The surface covered by the binder, an 80-residue minibinder with two helices, ran along a largely hydrophobic helix near the target's N terminus, across the following loop and onto a strand and its surroundings. The target was a redoxin family protein from Polymorphobacter. All structures and effects came from computation, and none was measured experimentally.

Target sequence: MTLWRRPSRIVAPVALGLAVVLLGYRWSQRPVDHPAIGAPFPPLALASLSGTPPLTDAGLRAGHVTLVNLFASWCVPCRAEAPQLAALHDAGLVVVGIAVRDTPGDAAAFIAATHSKFDHVELDPHSAVQAALGTTGIPETWVVDGHGFVRARFTGDLHAGDLPAVRAAVAAAS

Starting binder sequence: GPPYGYYPSYAERARRARIRRIEIRIALILRIIRRIIVRILERRARKASSREEREDILEFRRNIIAGANLIIFVLLLPPP

Structure prediction before any mutation:
């Protein structure tokens, strides 16, 4: 019996194989929680930028949601998101900036140039916060609930179209 | 909110939307191709010279329909 006389015998296994590959690909693209979600925000002793109020571990557990933004003055997309972070701050949200692998002078110049609005600015010259969170990218915005627990992670620069999702994550964390 | 605490970036959402449009377009094309192939196989089955040949063609038609429908179903599933 030759395969050309019975090509229908291979259609079913080929279609099934392709379906399995497609389903496997879709499974690999499913959203997966970052391991830091549900854990306490790292207790880090960071130096505060001169002229800004220091952030304390007690401040993260003060009963309000905090947005923690990881940024750097040398980070081009960090400039693009500054208006979105300012809009969130103007809406009454507490926004904390952590300057990663940056100097105090460069971070201050960045904040002034972009008109950034942070309730606290902390300096992390050795990426300790990123290491403790298990992340490497900037910018990132993390949602911390009023008990100091990490509830959401936004990777990359925030666009205006992201603000409803940020507000939803804040509401879920409240 | 999302069940996983995961909020993909704007760029990632845009990428996923593009992939989704491609998947839907492929599914629509597969429906057209399935229709064409089925019509060809039905015509060949009517012209078959023996019952054995006709039954082979109709078996192939059934497998094409089942295979295409499976792939179309997977492509049209909501994204995870």
């Amino acid at each position: 019996m030759t395969l050309w006389r019975r090509p229908s015998r291979i259609v079913a296994p080929v279609a099934l194989g392709l379906a399995v590959v497609l389903l496997g690909y879709r499974w690999s693209q499913r959203p997966v929680d970052h391991p830091a979600i549900g854990a306490p925000f790292p207790p880090l002793a960071l130096a505060s930028l001169s002229g800004t109020p220091p952030l304390t571990d007690a401040g993260l557990r003060a009963g309000h949601v905090t947005l923690v933004n990881l940024f750097a003055s040398w980070c081009v997309p960090c400039r693009a998101e500054a208006p979105q972070l300012a809009a969130l701050h103007d809406a009454g949200l507490v926004v904390v900036g952590i300057a990663v692998r940056d100097t105090p002078g460069d971070a201050a110049a960045f904040i002034a140039a972009t008109h950034s609005k942070f309730d606290h600015v902390e300096l992390d010259p050795h990426s300790a916060v990123q290491a403790a969170l298990g992340t490497t990218g900037i910018p990132e915005t993390w949602v911390v609930d009023g008990h100091g627990f990490v509830r959401a992670r936004f990777t990359g620069d925030l666009h205006a179209g992201d603000l409803p999702a940020v507000r939803a994550a804040v509401a879920a964390a409240s | 909110g999302p069940p996983y605490g995961y909020y993909p970036s704007y760029a990632e959402r845009a990428r996923r939307a593009r992939i989704r449009r491609i998947e839907i377009r492929i599914a629509l094309i597969l429906r057209i191709i399935r229709r064409i192939i089925v019509r060809i196989l039905e015509r060949r089955a009517r012209k078959a010279s023996s019952r054995e040949e006709r039954e082979d063609i109709l078996e192939f038609r059934r497998n094409i329909i089942a295979g295409a429908n499976l792939i179309i179903f997977v492509l049209l599933l909501p994204p995870p």

At the start, the binder's second helix laid Phe60, Ile64, Leu70, Ile71 and Val74 along the target helix. Its C-terminal tail met target Arg26 and Arg30, and its N-terminal loop lay against target Pro31, Asp33 and Phe154. Each trial was made from, and compared with, the running best, initially this design.

In trial 1, Arg13Asn with Gly67Tyr greatly weakened predicted binding to the target. Binder Arg13 had formed a salt bridge with target Asp162, and Gly67, in the second helix, had grazed target Ala15. The variant could not be placed reliably. Losing the charge or forcing a ring between the helices could each have been responsible.

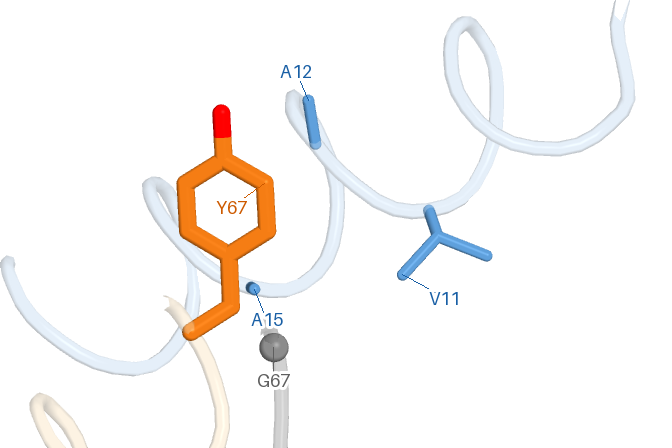
Gly67Tyr is shown with the old side chain in gray, the new one in orange, and target Val11, Ala12 and Ala15 in blue. Only one of the repeated predictions is pictured each time, with dashes for its possible hydrogen bonds; a bond that most other predictions lack is treated as absent in the text.

Introducing Arg13Pro and Ile19Leu in trial 2 brought a decline in predicted binding. Both lay in the binder's first helix, where Ile19 had no consistent target partner. No dependable pose emerged, but proline cannot keep the salt bridge to target Asp162 and tends to disrupt helices, making it the likelier cause.

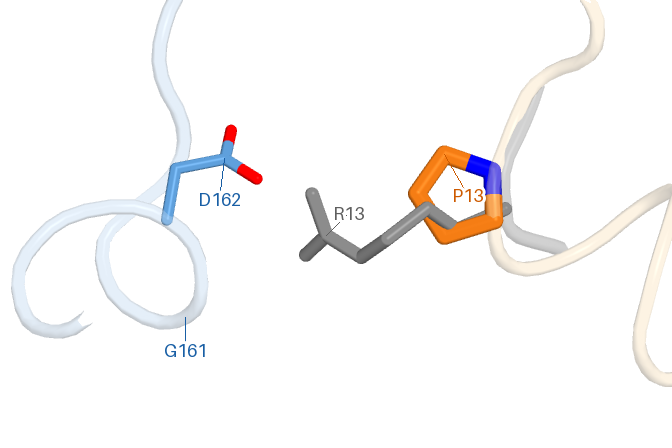
Arg13Pro is shown near target Gly161 and Asp162, with the variant laid onto the earlier design's pose.

In trial 3, the Ser9Ala and Arg20Lys variant seemed, as modelled, to bind less strongly than the running best. Binder Ser9 had brushed target Thr155 and Gly156, while binder Arg20 had sat near the similarly charged target Arg26. Alanine removed a hydroxyl and lysine kept the positive charge, but the variant's placement was uncertain and the cause remained unresolved.

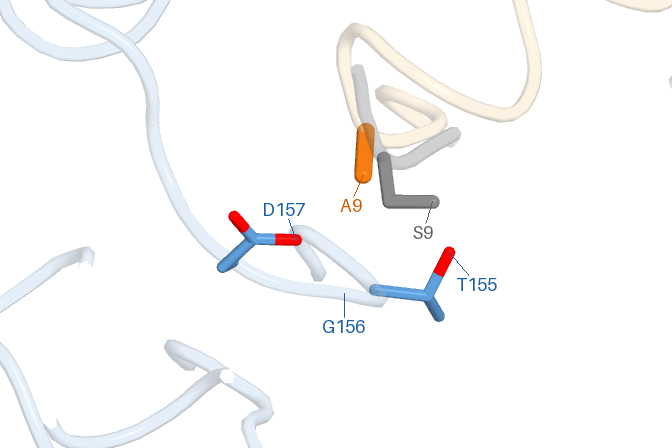
Ser9Ala is shown with target Thr155, Gly156 and Asp157.

The binding prediction for Tyr6Asp, in trial 4, was a gain. In the binder's N-terminal loop, tyrosine had only skimmed target Val32 and Asp33. Aspartate formed a salt bridge with target Arg153, hydrogen-bonded to the backbone of target His34 and rested against target Asp33 and Ile37, while its own backbone bonded to Asp33. Binder Gly5 also gained a backbone hydrogen bond with target Arg151. A short, acidic side chain apparently suited a site offering both a positive charge and a backbone partner. The edit was carried forward.

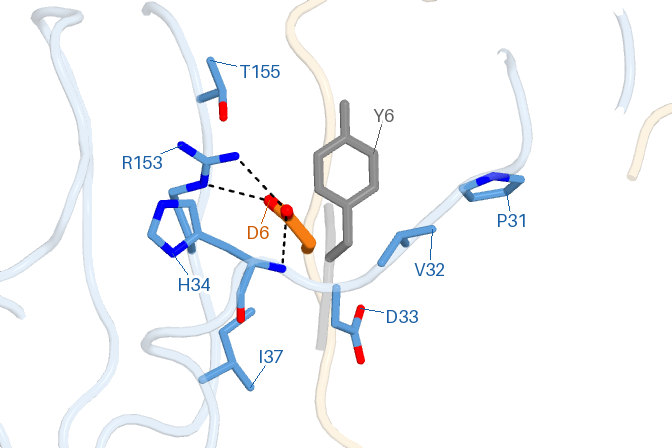
Tyr6Asp is shown among target residues including Asp33, His34, Ile37 and Arg153.

In trial 5, Gly5Val with Leu70Phe made for a far worse predicted binder. Binder Gly5 had paired with the backbone of target Arg151 and Arg153, and binder Leu70 had rested on target Ala19. The variant had no well-defined placement. Both edits added bulk, so crowding at either site was plausible.

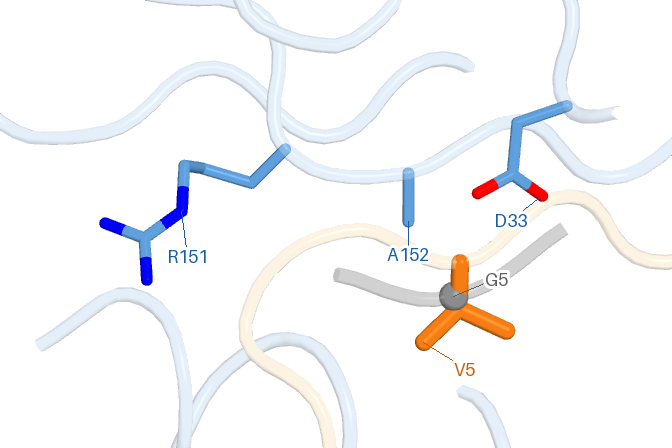
Gly5Val is shown with target Asp33, Arg151 and Ala152.

In trial 6, Asp6Trp rendered the binder less potent in predicted binding. Tryptophan lay against target Pro31 but gave up the salt bridge to target Arg153 and the hydrogen bonds to target Asp33 and His34. Together with the original tyrosine, this suggested that aromatic bulk was a poor substitute for aspartate's polar contacts.

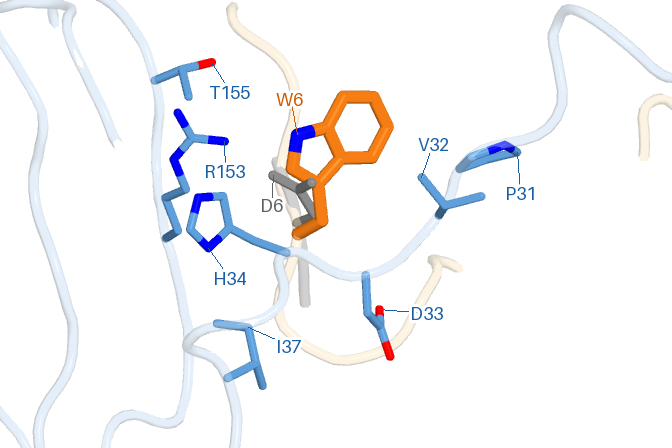
Asp6Trp is shown among target residues including Pro31, Asp33, His34 and Arg153.

In trial 7, Pro8Ser weakened computed binding. Either residue made only glancing contact with target Thr155, and binder Asp6 gained packing against target Arg153, so the contacts did not explain the decline. Proline may have helped by stiffening the binder's N-terminal loop.

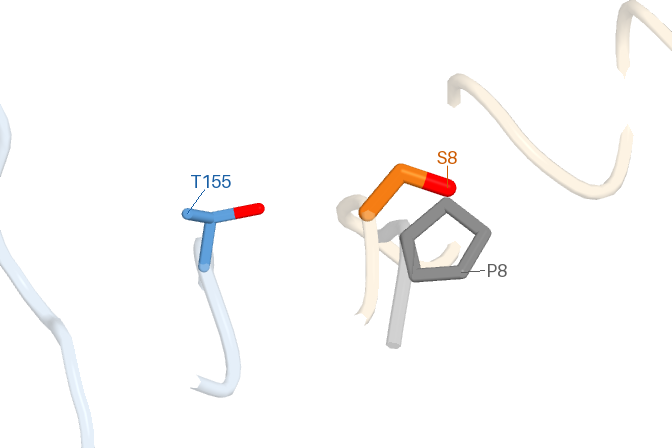
Pro8Ser is shown beside target Thr155.

Introducing Tyr10Gln and Pro80Trp in trial 8 gave an improvement in predicted binding. In the binder's first helix, Gln10 kept tyrosine's contact with target His159 and added a hydrogen bond to it. At the C terminus, proline had touched target Arg26 and Arg30. Tryptophan retained these partners, reached target Trp27 and Pro31, and hydrogen-bonded to the Arg26 backbone, as befits a broad ring carrying an NH donor. Binder Tyr4 lost contact with target Arg151. Either edit could have supplied the benefit, and both were carried forward.

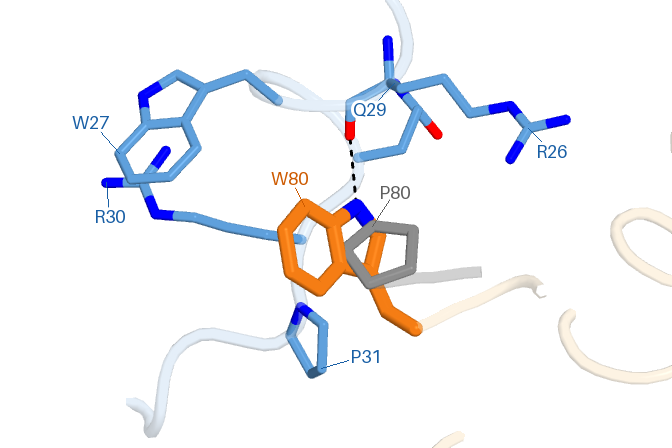
Pro80Trp is shown with target Arg26, Trp27, Gln29, Arg30 and Pro31.

In trial 9, the Glu23Gln and Glu52Lys variant appeared in the prediction to bind more strongly than the running best. The charges did not explain this: binder position 23 lost its salt bridge to target Arg26, and binder position 52, previously without a steady contact, now placed a positive charge near target Arg5. Binder Asp56 also lost its salt bridge to target Arg6. However, binder Ile57 gained packing against target Trp4, Leu77 against target Arg26, and Asn63 a hydrogen bond to target Ser8, while binder Arg20 no longer sat close to Arg26. A resettling of the interface may have outweighed the losses. Both edits were carried forward.

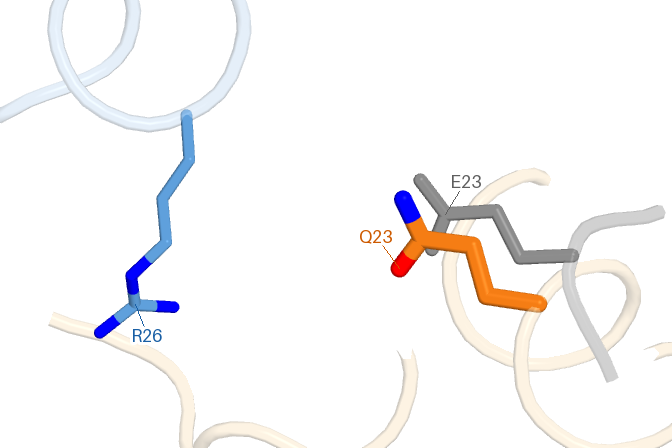
Glu23Gln is shown beside target Arg26.

The binding prediction for Gly5Tyr with Trp80Pro, in trial 10, was a large loss. Binder Tyr5 paired with the target strand at Arg151 and Arg153 but lacked glycine's hydrogen bond to target Asp33. Restoring proline to the tail removed the contacts with target Trp27 and Pro31 and the bond to the target Arg26 backbone. Both ends of the binder may have contributed.

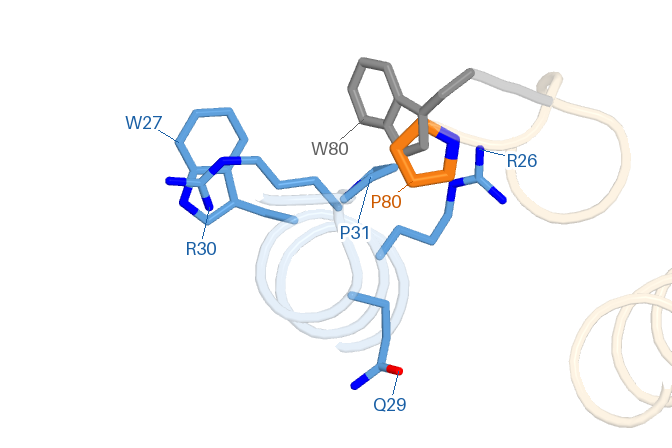
Trp80Pro is shown with target Arg26, Trp27, Gln29, Arg30 and Pro31.

In trial 11, Ala14Lys with Ile37Leu made for an essentially unchanged predicted binder. Neither position in the binder's first helix engaged the target consistently, before or after, which probably explained the tolerance. The edits were not retained.

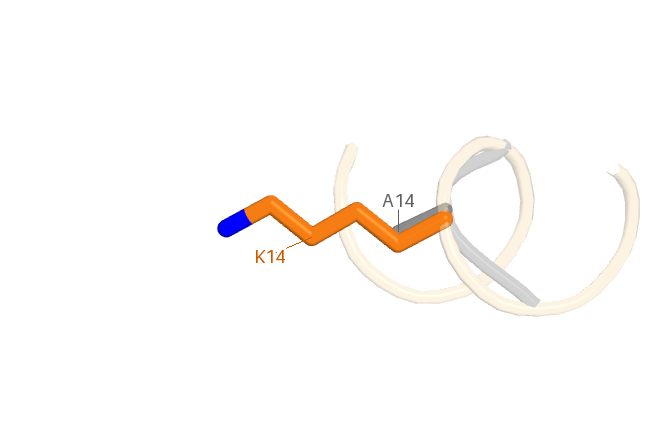
Ala14Lys is shown with no target residue near enough to draw.

In trial 12, Ser9Val rendered the binder far less potent in modelled binding. Valine kept the backbone hydrogen bond with target Thr155 and added packing against target Thr155 and Gly156, so the contacts offered no clear reason. Because the alanine-containing variant had also fared worse, the binder's loop may have depended on serine's small, polar side chain.

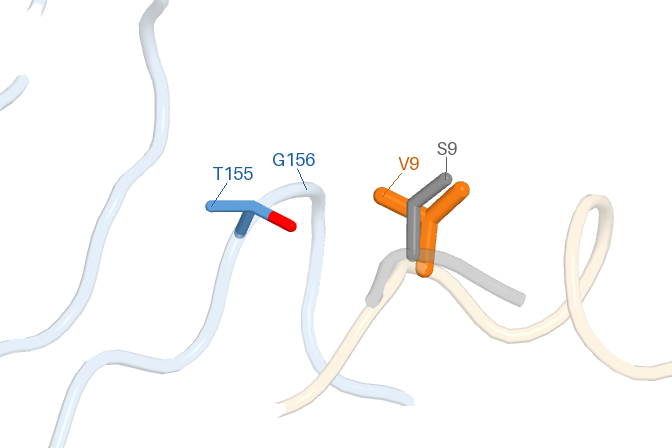
Ser9Val is shown with target Thr155 and Gly156.

In trial 13, Ala14Lys with Ile71Val left predicted binding about unchanged. Binder Lys14 again found no regular partner. In the second helix, the shorter Val71 lost target Ala19 but still met target Ala15 and Leu18, apparently enough hydrophobic contact. Neither edit was kept.

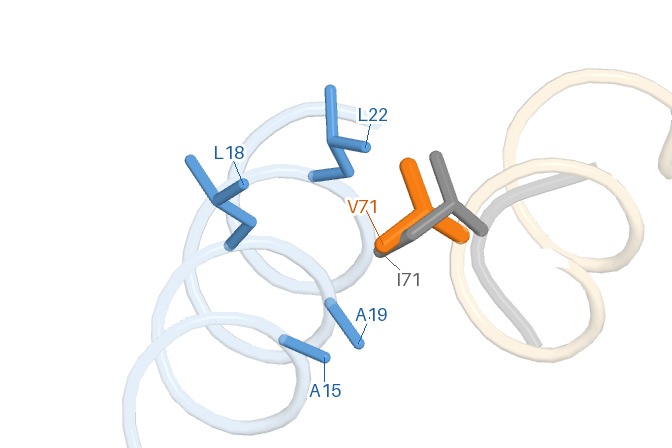
Ile71Val is shown with target Ala15, Leu18, Ala19 and Leu22.

Introducing Arg44Glu and Asn63Glu in trial 14 produced no appreciable shift in computed binding. Binder Glu44 settled against target Trp4, which arginine had scarcely reached. Binder Glu63 traded a hydrogen bond to target Ser8 for packing and stayed against target Val11. These changes may have been minor or offsetting, and neither was adopted.

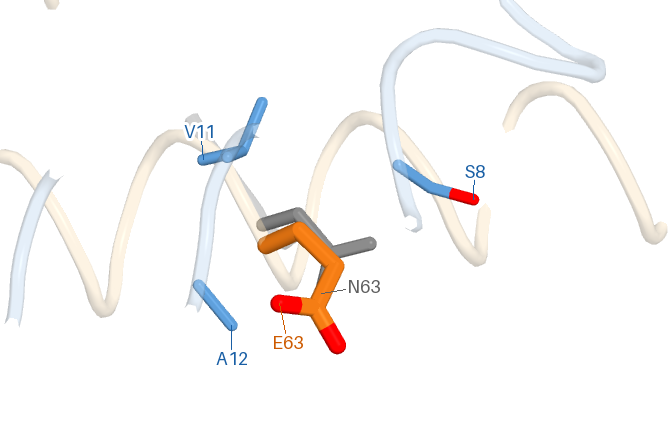
Asn63Glu is shown with target Ser8, Val11 and Ala12.

In trial 15, the variant carrying Ile71Val alone seemed, as modelled, to bind about as strongly as the running best. Valine touched target Ala15 but no longer Leu18 or Ala19, and binder Asn63 lost its hydrogen bond to target Ser8. Isoleucine's extra reach thus appeared dispensable, although the running best kept it.

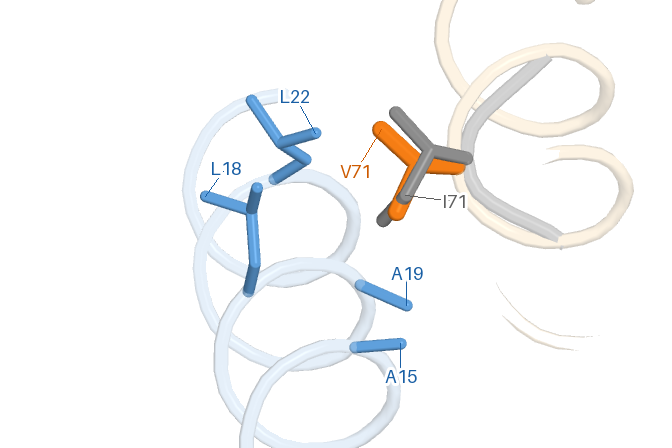
Ile71Val is shown beside target Ala15, Leu18, Ala19 and Leu22.

The binding prediction for Ile29Arg, in trial 16, was essentially no change. Neither side chain at this first-helix position held a lasting target contact. Binder Ile57 left target Trp4, binder Asn63 lost its bond to target Ser8, and binder Lys52 no longer neighboured target Arg5, with little apparent net effect. The edit was not kept.

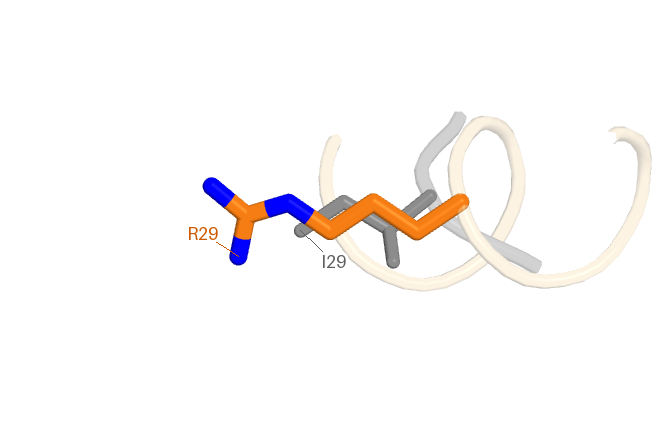
Ile29Arg is shown with no target residue close enough to appear.

In trial 17, Tyr4Leu with Val74His made for a far worse predicted binder. Binder Leu4 preserved tyrosine's contacts with target Pro31 and Asp33. Binder Val74 had lain against target Leu22 and Leu23, whereas histidine met only Leu22, and more distant contacts with target Trp4 and Ser8 were also lost. A polar ring probably suited the leucine patch poorly, although losing the tyrosine could also have mattered.

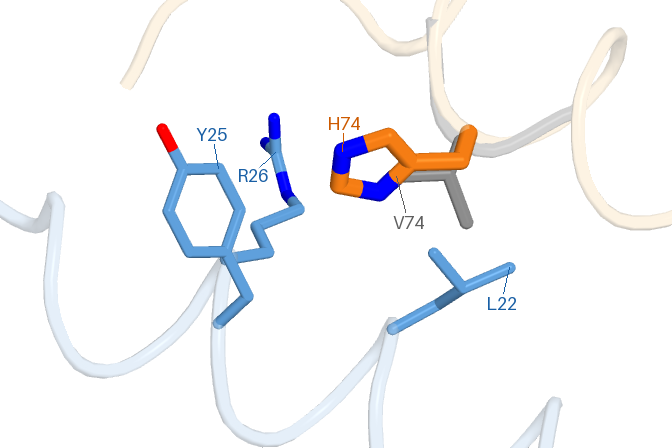
Val74His is shown with target Leu22, Tyr25 and Arg26, with the old binder laid onto the new pose.

In trial 18, Ile37Leu with Ile71Val rendered the binder neither clearly more nor less potent in predicted binding. Binder position 37 remained without a steady contact, and binder Val71 kept target Ala15 and Leu18 while losing Ala19. This matched the earlier tolerance of both edits, and neither was carried forward.

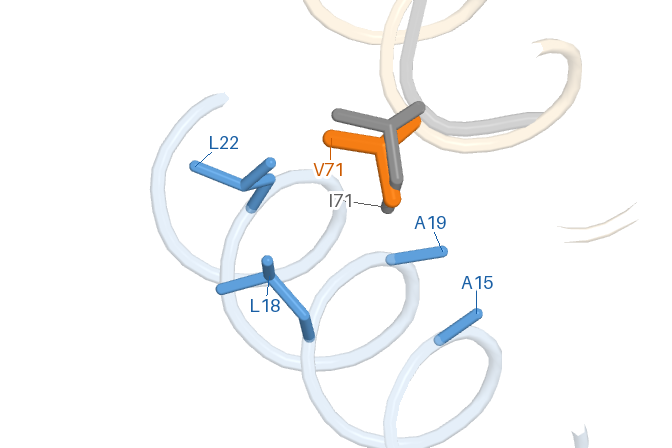
Ile71Val is shown near target Ala15, Leu18, Ala19 and Leu22.

The best design overall came from trial 9 and carried Tyr6Asp, Tyr10Gln, Glu23Gln, Glu52Lys and Pro80Trp. Its predicted binding was far better than that of the starting design, and its interface was modelled with confidence.

Final binder sequence: GPPYGDYPSQAERARRARIRRIQIRIALILRIIRRIIVRILERRARKASSRKEREDILEFRRNIIAGANLIIFVLLLPPW

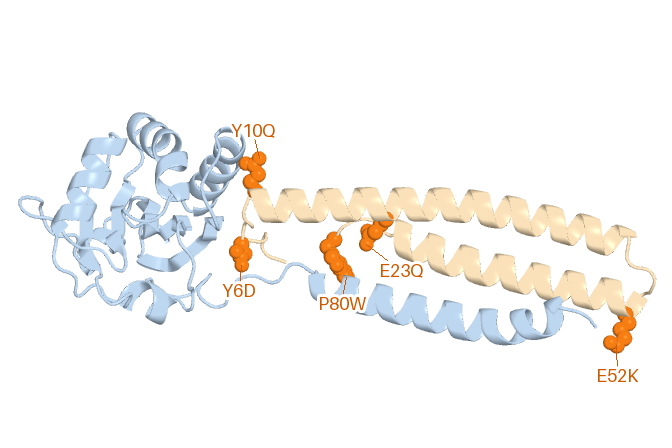
The final complex is shown with the target in pale blue, the binder in pale orange and the side chains that differ from the start as orange spheres.

The predictions favored a binder whose N-terminal loop paired with the target backbone at Arg153 and Thr155. The clearest preference was for binder Asp6, bridging target His34 and Arg153, over an aromatic residue. Binder Pro8 was preferred to serine and Ser9 to valine, while variants that enlarged Gly5 fared far worse, though always with a second edit. In the first helix, the favored design presented polar Gln10 to target His159 and positive Arg13 to target Asp162, and in the tail it spread Trp80 over target Arg26, Trp27, Arg30 and Pro31. These choices, like binder Gln23 and Lys52, were supported only by paired edits.

Along the target helix, the favored design kept a hydrophobic face of binder Phe60, Ile64, Leu70, Ile71, Val74 and Leu75, with valine tolerated at position 71. Paired edits cautioned against added bulk at binder positions 67 and 70 and a polar ring at 74, while edits away from the interface offered no predicted benefit.